The target is a bacterial VapC45 PIN like domain-containing protein.

Target sequence: MSPVFFTDRNLGKKFPDILRAAGLTVERHAEHFAHDCPDEDWLKDIGKKGWIAVTHDGRIRYKPNELAAVMHHRVALLVVIGAAPYPQLAQAFVATAPRILSFVGRHRPPYIAKVYRAAADEAEKNSAAPGRIELWYPTTSVS

Starting nanobody, numbered sequentially along the chain: DVQLVESGGGLVQPGGSLRLSCAASESFDIRGAMAWYRQGPGEQRELVAVIILNGLADYADSVKGRFTISRDNAKNMVYLLMSNLRPEDTAVYYCNRLLGGPWGQGTQVTVSS

In silico complex, binder last:
Amino acid sequence: MSPVFFTDRNLGKKFPDILRAAGLTVERHAEHFAHDCPDEDWLKDIGKKGWIAVTHDGRIRYKPNELAAVMHHRVALLVVIGAAPYPQLAQAFVATAPRILSFVGRHRPPYIAKVYRAAADEAEKNSAAPGRIELWYPTTSVS
Amino acid sequence: DVQLVESGGGLVQPGGSLRLSCAASESFDIRGAMAWYRQGPGEQRELVAVIILNGLADYADSVKGRFTISRDNAKNMVYLLMSNLRPEDTAVYYCNRLLGGPWGQGTQVTVSS
Repeated sequence: MSPVFFTDRNLGKKFPDILRAAGLTVERHAEHFAHDCPDEDWLKDIGKKGWIAVTHDGRIRYKPNELAAVMHHRVALLVVIGAAPYPQLAQAFVATAPRILSFVGRHRPPYIAKVYRAAADEAEKNSAAPGRIELWYPTTSVS
Repeated sequence: DVQLVESGGGLVQPGGSLRLSCAASESFDIRGAMAWYRQGPGEQRELVAVIILNGLADYADSVKGRFTISRDNAKNMVYLLMSNLRPEDTAVYYCNRLLGGPWGQGTQVTVSS
């Protein structure tokens, strides 16, 4: 089975388009859900589908009930860290995608992981320098 | 028939090299993420390397710097070049999509003096 990434509404169209061009399988929130669909409802749906949610850390929306929903619905959630235009974040995600996919292949949902761009000095030398992915929750190897 | 056929394994001395091949049938779409796995005696199958469509790759820590995954999309092939082989690399090696699917027979790699 190929992994399916699911981009939330905030990432728009350009971010998923760049991922798709790199050969990743991507589904967009807007393709499946109404604009105002509650997070609980689409988290439940994508958790059943086994899709890997992708969101941006530019929002302060991961309150305790949202964390509980991710865990309850057994969702794999990736949080893209950093402020940058979405095409730039998408290119960094693509550069990191092999590491992200290695992580996805080794971890069972539910989890939340943070995806970081390459360090600024590495990105300056090589715009395609890979970043890293870090398990954030659960806080230990215990699921 | 069989959708994925691994080959190129064998007996090799420590420090040696092997090149594994994975031939996918025309009906098997390899455009997604492809991976090599291995399973040693009495062990669970583990992810060794992953490659995406554009050629970017990642590796298990135990093989970084020694193994190279590559692909030839026109020939529907995936490869694993293994160098500086160690006894602990002894395993049956399998290719597949990253999240699995039907497994081939694999190819045995044995690293021994």

All structures and binding changes described here are computed predictions, not laboratory measurements.

## Mutant 1: Arg31→Lys

Arg31→Lys is predicted to have essentially no effect on binding. The nanobody's Arg31, in CDR1, only grazes the target's Gly23, and lysine does the same. Exchanging one long, positively charged side chain for another at the fringe of the interface appears to matter little. The starting design remains the current lead.

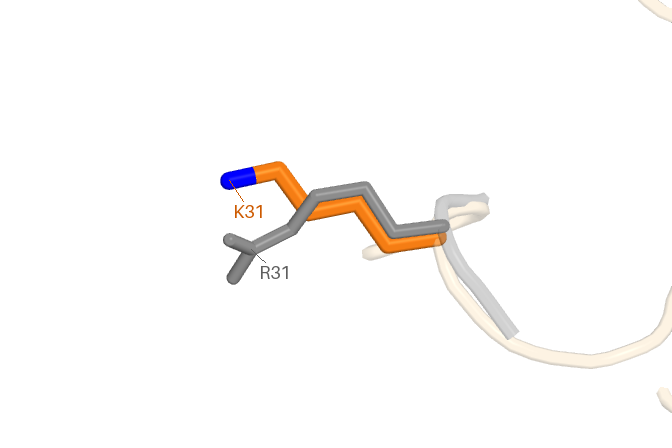
Arg31→Lys, with the old side chain in gray and the new one in orange; target residues are blue in the close-ups, though none is near enough to appear here. Throughout, dashed lines are the polar contacts of just the one model drawn; only those that persist from model to model count as bonds in the text.

## Mutant 2: Arg97→Lys

With Arg97→Lys, the nanobody is expected to bind about as well as before. Arg97, in CDR3, rests against the target's Met1. Lysine keeps that contact and adds a hydrogen bond to the target's Ser2, while the nanobody's Asp58 loses its packing against the target's Ser102. The gain and loss may offset each other, and the replacement is not kept.

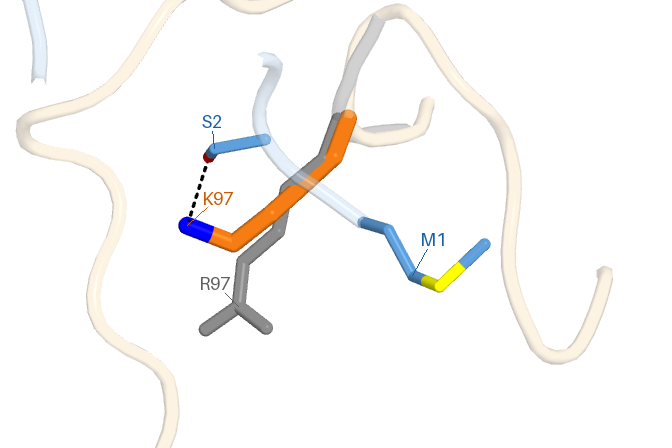
Arg97→Lys beside the target's Met1 and Ser2.

## Mutant 3: Ile52→Gly

Predicted affinity for Ile52→Gly is severely compromised. Ile52, in CDR2, lies against Pro98 in a target helix, and without it the nanobody cannot be placed reliably on the target. Glycine removes the whole nonpolar side chain and frees the backbone, so both the packing and the shape of the loop may suffer. Ile52 stays.

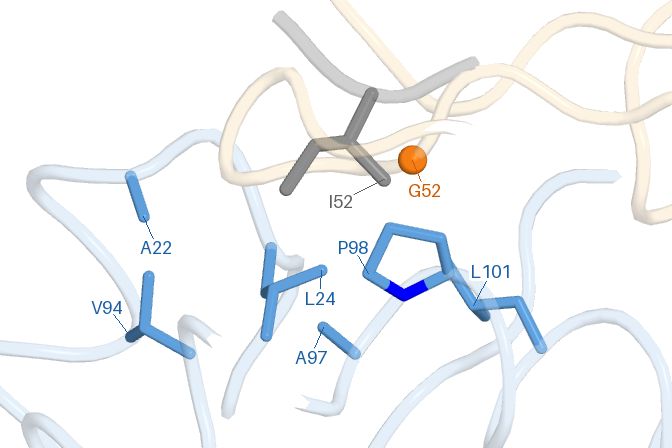
Ile52→Gly laid onto the earlier design's pose, near the target's Leu24, Val94, Pro98 and Leu101.

## Mutant 4: Leu98→Phe

Leu98→Phe is predicted to make the nanobody a much tighter binder than the current lead. In CDR3, Leu98 contacts the target's Pro3 and Leu101. Phenylalanine keeps both and adds a hydrogen bond, involving backbone, to the target's Ser2. Its broad ring probably fills this nonpolar patch more completely.

There are losses elsewhere: the nanobody's framework residue Leu47 gives up its packing and backbone hydrogen bond with the target's Arg106, and Val50 in CDR2 no longer meets the target's Ser102. Those contacts appear to be expendable. This mutant becomes the current lead.

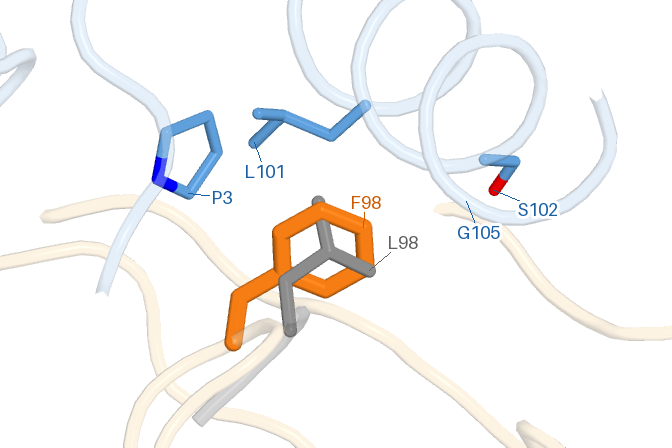
Leu98→Phe among the target's Pro3, Leu101, Ser102 and Gly105.

## Mutant 5: Leu99→Ile

The next replacement, Leu99→Ile, greatly worsens predicted affinity. Both residues at this CDR3 position touch the target's Pro3 and form a backbone-to-backbone hydrogen bond with its Met1, and the nanobody's Phe98 even gains contact with the target's Gly105. The contacts therefore do not explain the loss. Isoleucine branches closer to the backbone than leucine, which may suit this loop poorly. Leu99 is retained.

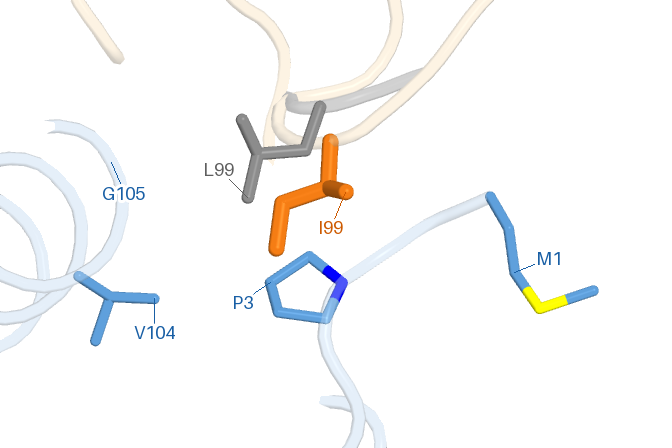
Leu99→Ile near the target's Met1, Pro3, Val104 and Gly105.

## Mutant 6: Leu53→Gly

Leu53→Gly sharply weakens binding in the prediction. Leu53, in CDR2, covers the target's Ala22 and Gly23, where a helix gives way to a loop; glycine hardly reaches them. The nanobody's Asn54 gains a backbone-to-backbone hydrogen bond with Ala22, but its Leu99 loses both the hydrogen bond to the target's Met1 and the contact with Pro3. Removing this side chain thus seems to disturb CDR3 as well, and the current lead stands.

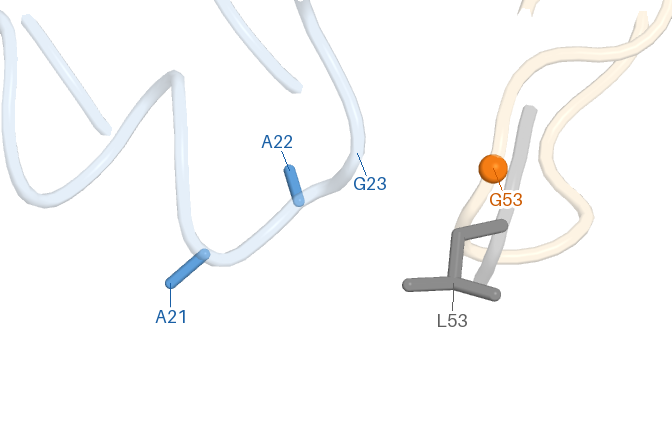
Leu53→Gly opposite the target's Ala21, Ala22 and Gly23.

## Mutant 7: Ala33→Pro

As for Ala33→Pro, the nanobody ends up binding better in the model. Ala33, in CDR1, only brushes the target's Gly23 and Leu101, whereas proline sits firmly against Leu101. Its compact ring offers more nonpolar surface to the same leucine that the nanobody's Phe98 contacts, and it may also steady the CDR1 backbone. The current lead now carries both Pro33 and Phe98.

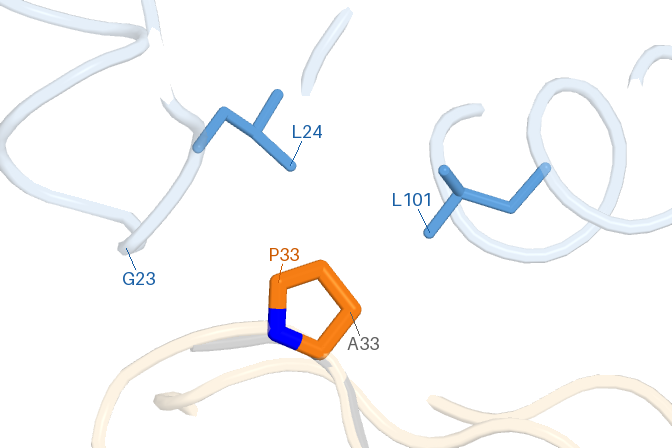
Ala33→Pro beside the target's Gly23, Leu24 and Leu101.

## Mutant 8: Ile52→Trp

For Ile52→Trp, computed affinity falls steeply. The isoleucine's contact with the target's Pro98 gives way to a complex too uncertain to interpret. Tryptophan is hydrophobic, but its double ring is probably too bulky for the space against the target helix. Taken with the glycine result, this suggests that CDR2 needs a side chain of a particular size here. Ile52 is kept.

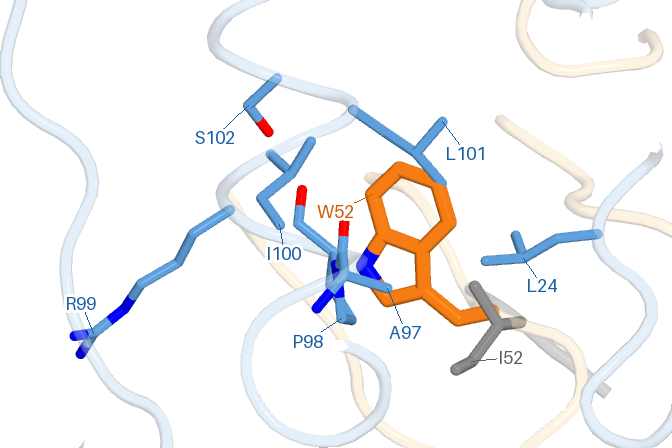
Ile52→Trp laid onto the earlier design's pose, near the target's Leu24, Ala97, Pro98 and Leu101.

## Mutant 9: Pro33→Arg

Pro33→Arg is expected to make the nanobody a far looser binder than the current lead. Proline fits against the target's Leu101, but with arginine no dependable binding arrangement emerges. A long, charged side chain is plausibly hard to accommodate where a small nonpolar ring meets a leucine, and any stiffening that proline gives CDR1 is lost too. The replacement is dropped.

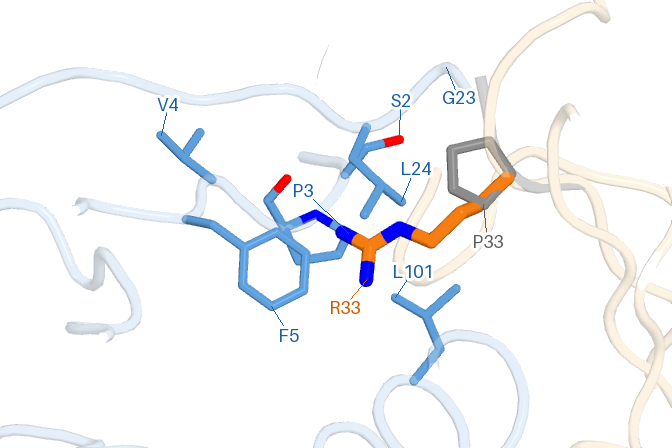
Pro33→Arg laid onto the earlier design's pose, near the target's Ser2, Pro3, Phe5, Leu24 and Leu101.

## Mutant 10: Ala57→Thr

Ala57→Thr comes next, and predicted affinity is much worse. Ala57, in CDR2, makes only glancing contact with the target's Pro98, yet the threonine mutant has no well-defined position on the target. So faint a contact does not account for so large a change. One possibility is that the larger, branched side chain unsettles the nanobody's Leu56 and Asp58, which both lean on that proline. Alanine stays.

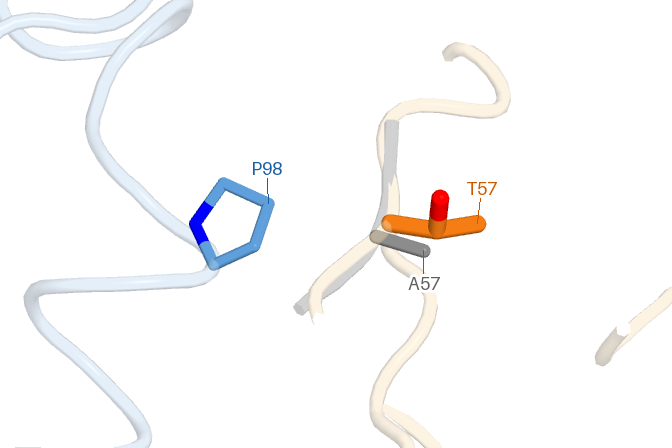
Ala57→Thr next to the target's Pro98.

## Mutant 11: Arg31→Lys

Arg31→Lys, now tested alongside Pro33 and Phe98, leaves predicted binding about the same. Either side chain merely skims the target's Gly23. Even with a proline nearby in CDR1, this position seems to stay peripheral, and the current lead keeps its arginine.

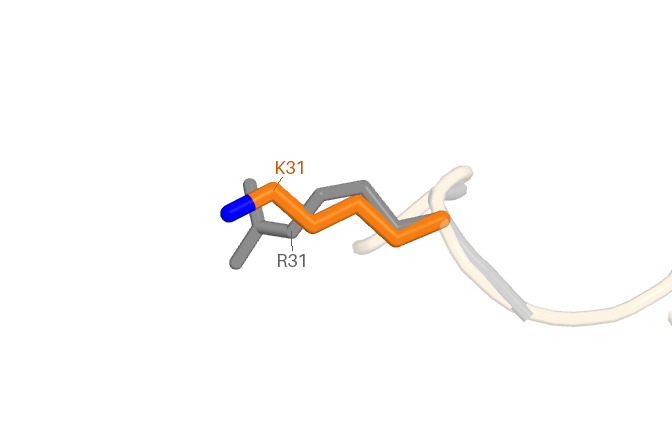
Arg31→Lys, with no target residue close enough to be drawn.

## Mutant 12: Leu56→Asn

With Leu56→Asn, the nanobody is predicted to bind much worse. Leu56, in CDR2, spans the target's Ala95 and Pro98, about one helical turn apart. Asparagine keeps the contact with Pro98 but loses Ala95. Although it resembles leucine in shape, its polar amide is probably a poor partner for these hydrocarbon side chains. The current lead is unchanged.

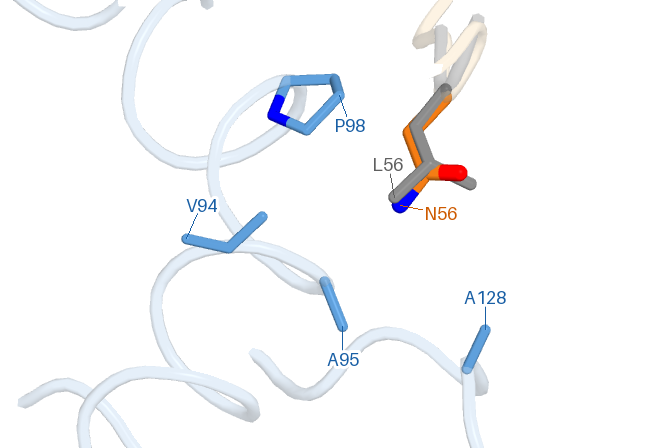
Leu56→Asn facing the target's Val94, Ala95, Pro98 and Ala128.

## Mutant 13: Leu56→Asp

Modelled affinity for Leu56→Asp is badly compromised. Like asparagine, aspartate touches the target's Pro98 but lets go of Ala95. A carboxylate is costly to remove from water, and it gains no compensating partner here. Since the neutral amide also fares poorly, the loss of nonpolar packing is a likelier shared cause than charge. Leu56 remains.

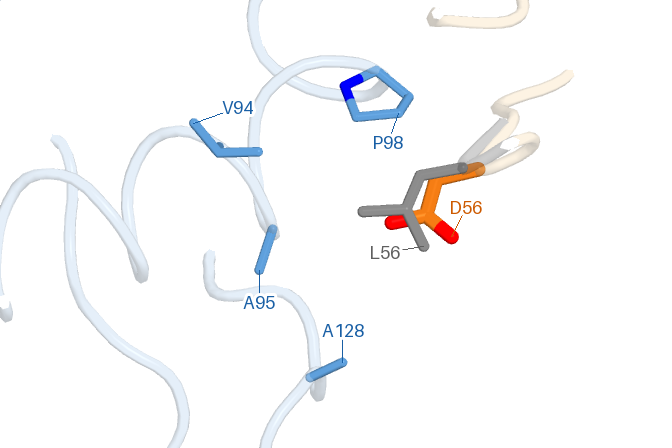
Leu56→Asp facing the target's Val94, Ala95, Pro98 and Ala128.

## Mutant 14: Leu99→Val

Leu99→Val is predicted to make the nanobody a looser binder. In the current lead, which includes Pro33, Leu99 bridges the target's Pro3 and Gly105 and lacks its earlier hydrogen bond to Met1. Valine restores that backbone-to-backbone bond and keeps Pro3, but it loses Gly105, which the nanobody's Phe98 contacts instead. The exchange suggests that leucine's longer reach, or its branching farther from the backbone, matters more than the hydrogen bond. Valine is not adopted.

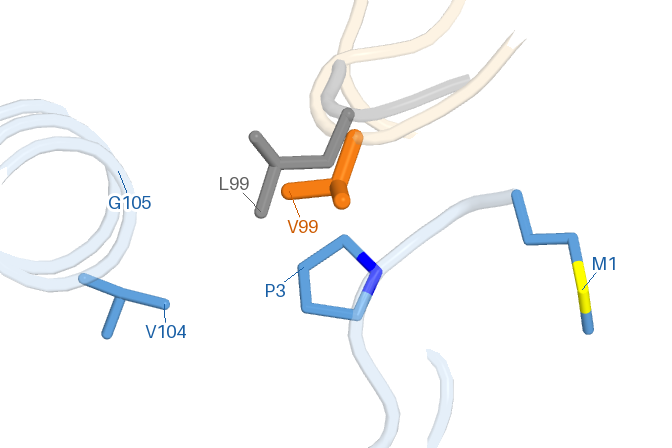
Leu99→Val near the target's Met1, Pro3, Val104 and Gly105.

## Mutant 15: Pro33→Glu

Pro33→Glu brings a large drop in predicted affinity. Glutamate preserves the contact with the target's Leu101 and adds a hydrogen bond to its Ser2, so the contacts alone would not suggest a loss. Placing a charge against a nonpolar surface may cost more than that bond returns. With both arginine and glutamate disfavored, the position appears to prefer a compact, uncharged residue, and Pro33 stays.

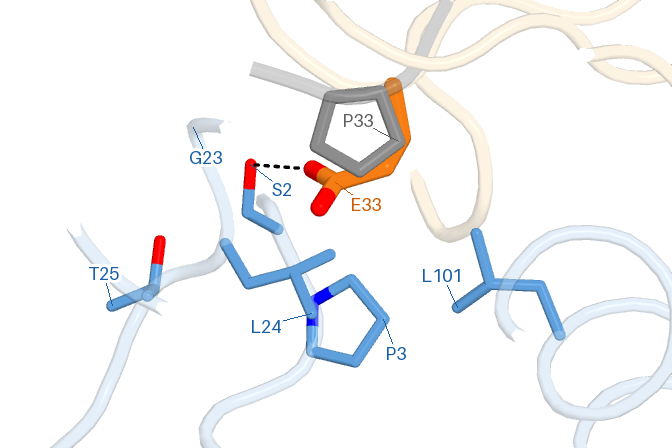
Pro33→Glu among the target's Ser2, Pro3, Leu24, Thr25 and Leu101.

## Mutant 16: Leu56→Phe

Leu56→Phe has no appreciable effect on predicted binding. Phenylalanine retains leucine's contacts with the target's Ala95 and Pro98 and extends to Val94 and to Ala128 in a nearby loop. The wider footprint brings no clear gain, but unlike asparagine and aspartate the ring is tolerated. Nonpolar character seems to count for more than exact size here. The current lead keeps leucine.

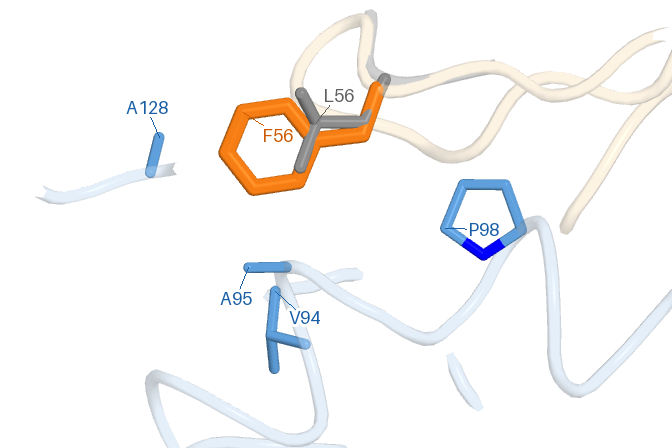
Leu56→Phe facing the target's Val94, Ala95, Pro98 and Ala128.

## Mutant 17: Leu99→Ile

As for Leu99→Ile, this time with Pro33 present, the nanobody is expected to bind worse, though the drop is smaller than before. Isoleucine behaves like valine: it keeps the target's Pro3, forms the backbone-to-backbone hydrogen bond with Met1, and yields Gly105 to the nanobody's Phe98. Because isoleucine and leucine are isomers, shape is the likely cause. Both disfavored side chains branch at the beta carbon, right beside the backbone. Leu99 is retained.

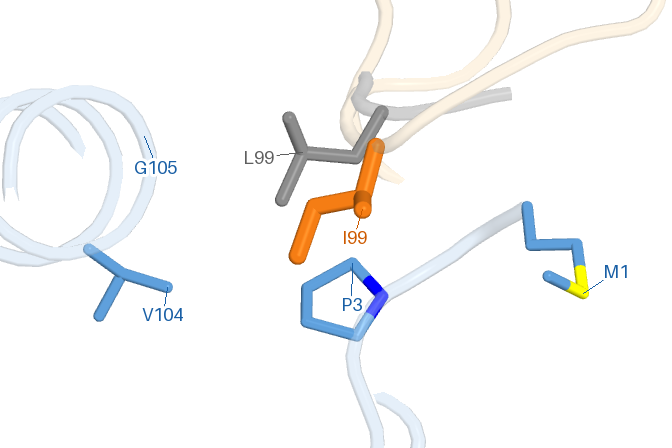
Leu99→Ile near the target's Met1, Pro3, Val104 and Gly105.

## Mutant 18: Ile52→Ala

Predicted affinity for Ile52→Ala is greatly reduced. As with glycine and tryptophan, replacing the isoleucine that meets the target's Pro98 leaves the binding geometry unresolved. Alanine is less flexible than glycine, so a loosened backbone is unlikely to be the whole explanation. Together, these mutants point to a snug site that small residues underfill and tryptophan overfills. Ile52 stays.

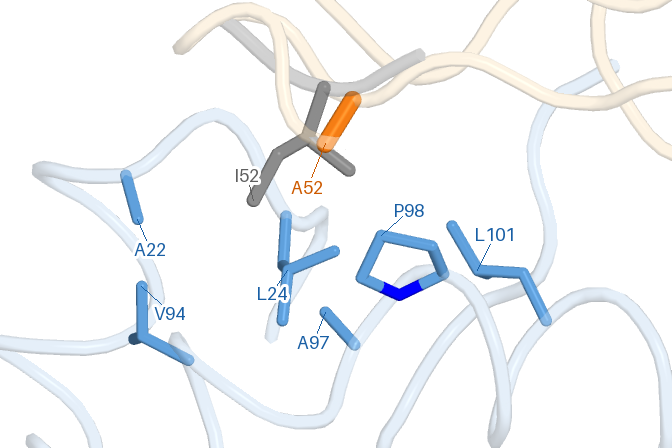
Ile52→Ala laid onto the earlier design's pose, near the target's Leu24, Val94, Pro98 and Leu101.

## What the predictions favor

The best design overall is mutant 7, which carries Ala33→Pro/Leu98→Phe. It is predicted to bind far better than the starting nanobody, and its interface is modelled with confidence.

Final sequence: DVQLVESGGGLVQPGGSLRLSCAASESFDIRGPMAWYRQGPGEQRELVAVIILNGLADYADSVKGRFTISRDNAKNMVYLLMSNLRPEDTAVYYCNRFLGGPWGQGTQVTVSS

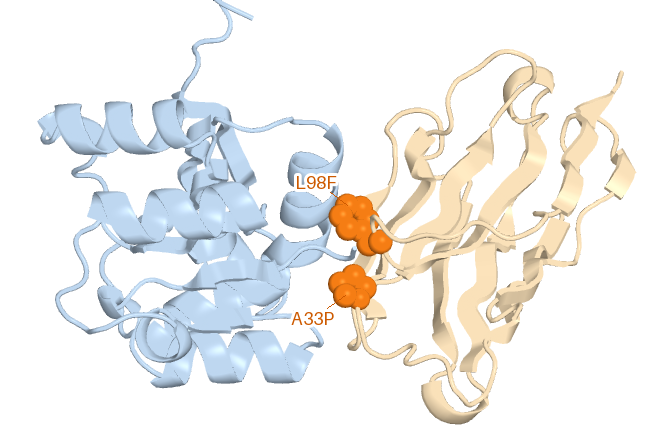
The final complex, with the target in pale blue, the nanobody in pale orange and the side chains that differ from the start as orange spheres.

The predictions favor well-fitted nonpolar side chains around the target's Pro3, Pro98 and Leu101. On the nanobody, that means a compact proline at 33 against Leu101, an aromatic ring at 98 across Pro3 and Leu101, and leucine at 99 reaching Pro3 and Gly105. In CDR2, they favor a medium-sized isoleucine at 52 against the target's Pro98, leucine at 53 over Ala22 and Gly23, leucine or phenylalanine at 56 over Ala95 and Pro98, and a small alanine at 57. The nanobody's Leu47, Val50 and Asp58 complete the interface, the last through a hydrogen bond to the target's Ser102, but their preferences are untested. Positions 31 and 97 accept lysine for arginine.

The changes to avoid, by these predictions, are long charged residues at 33, much smaller or larger ones at 52, glycine at 53, polar ones at 56, threonine at 57 and beta-branched ones at 99. An added hydrogen bond does not make up for a side chain that fits this largely nonpolar surface poorly.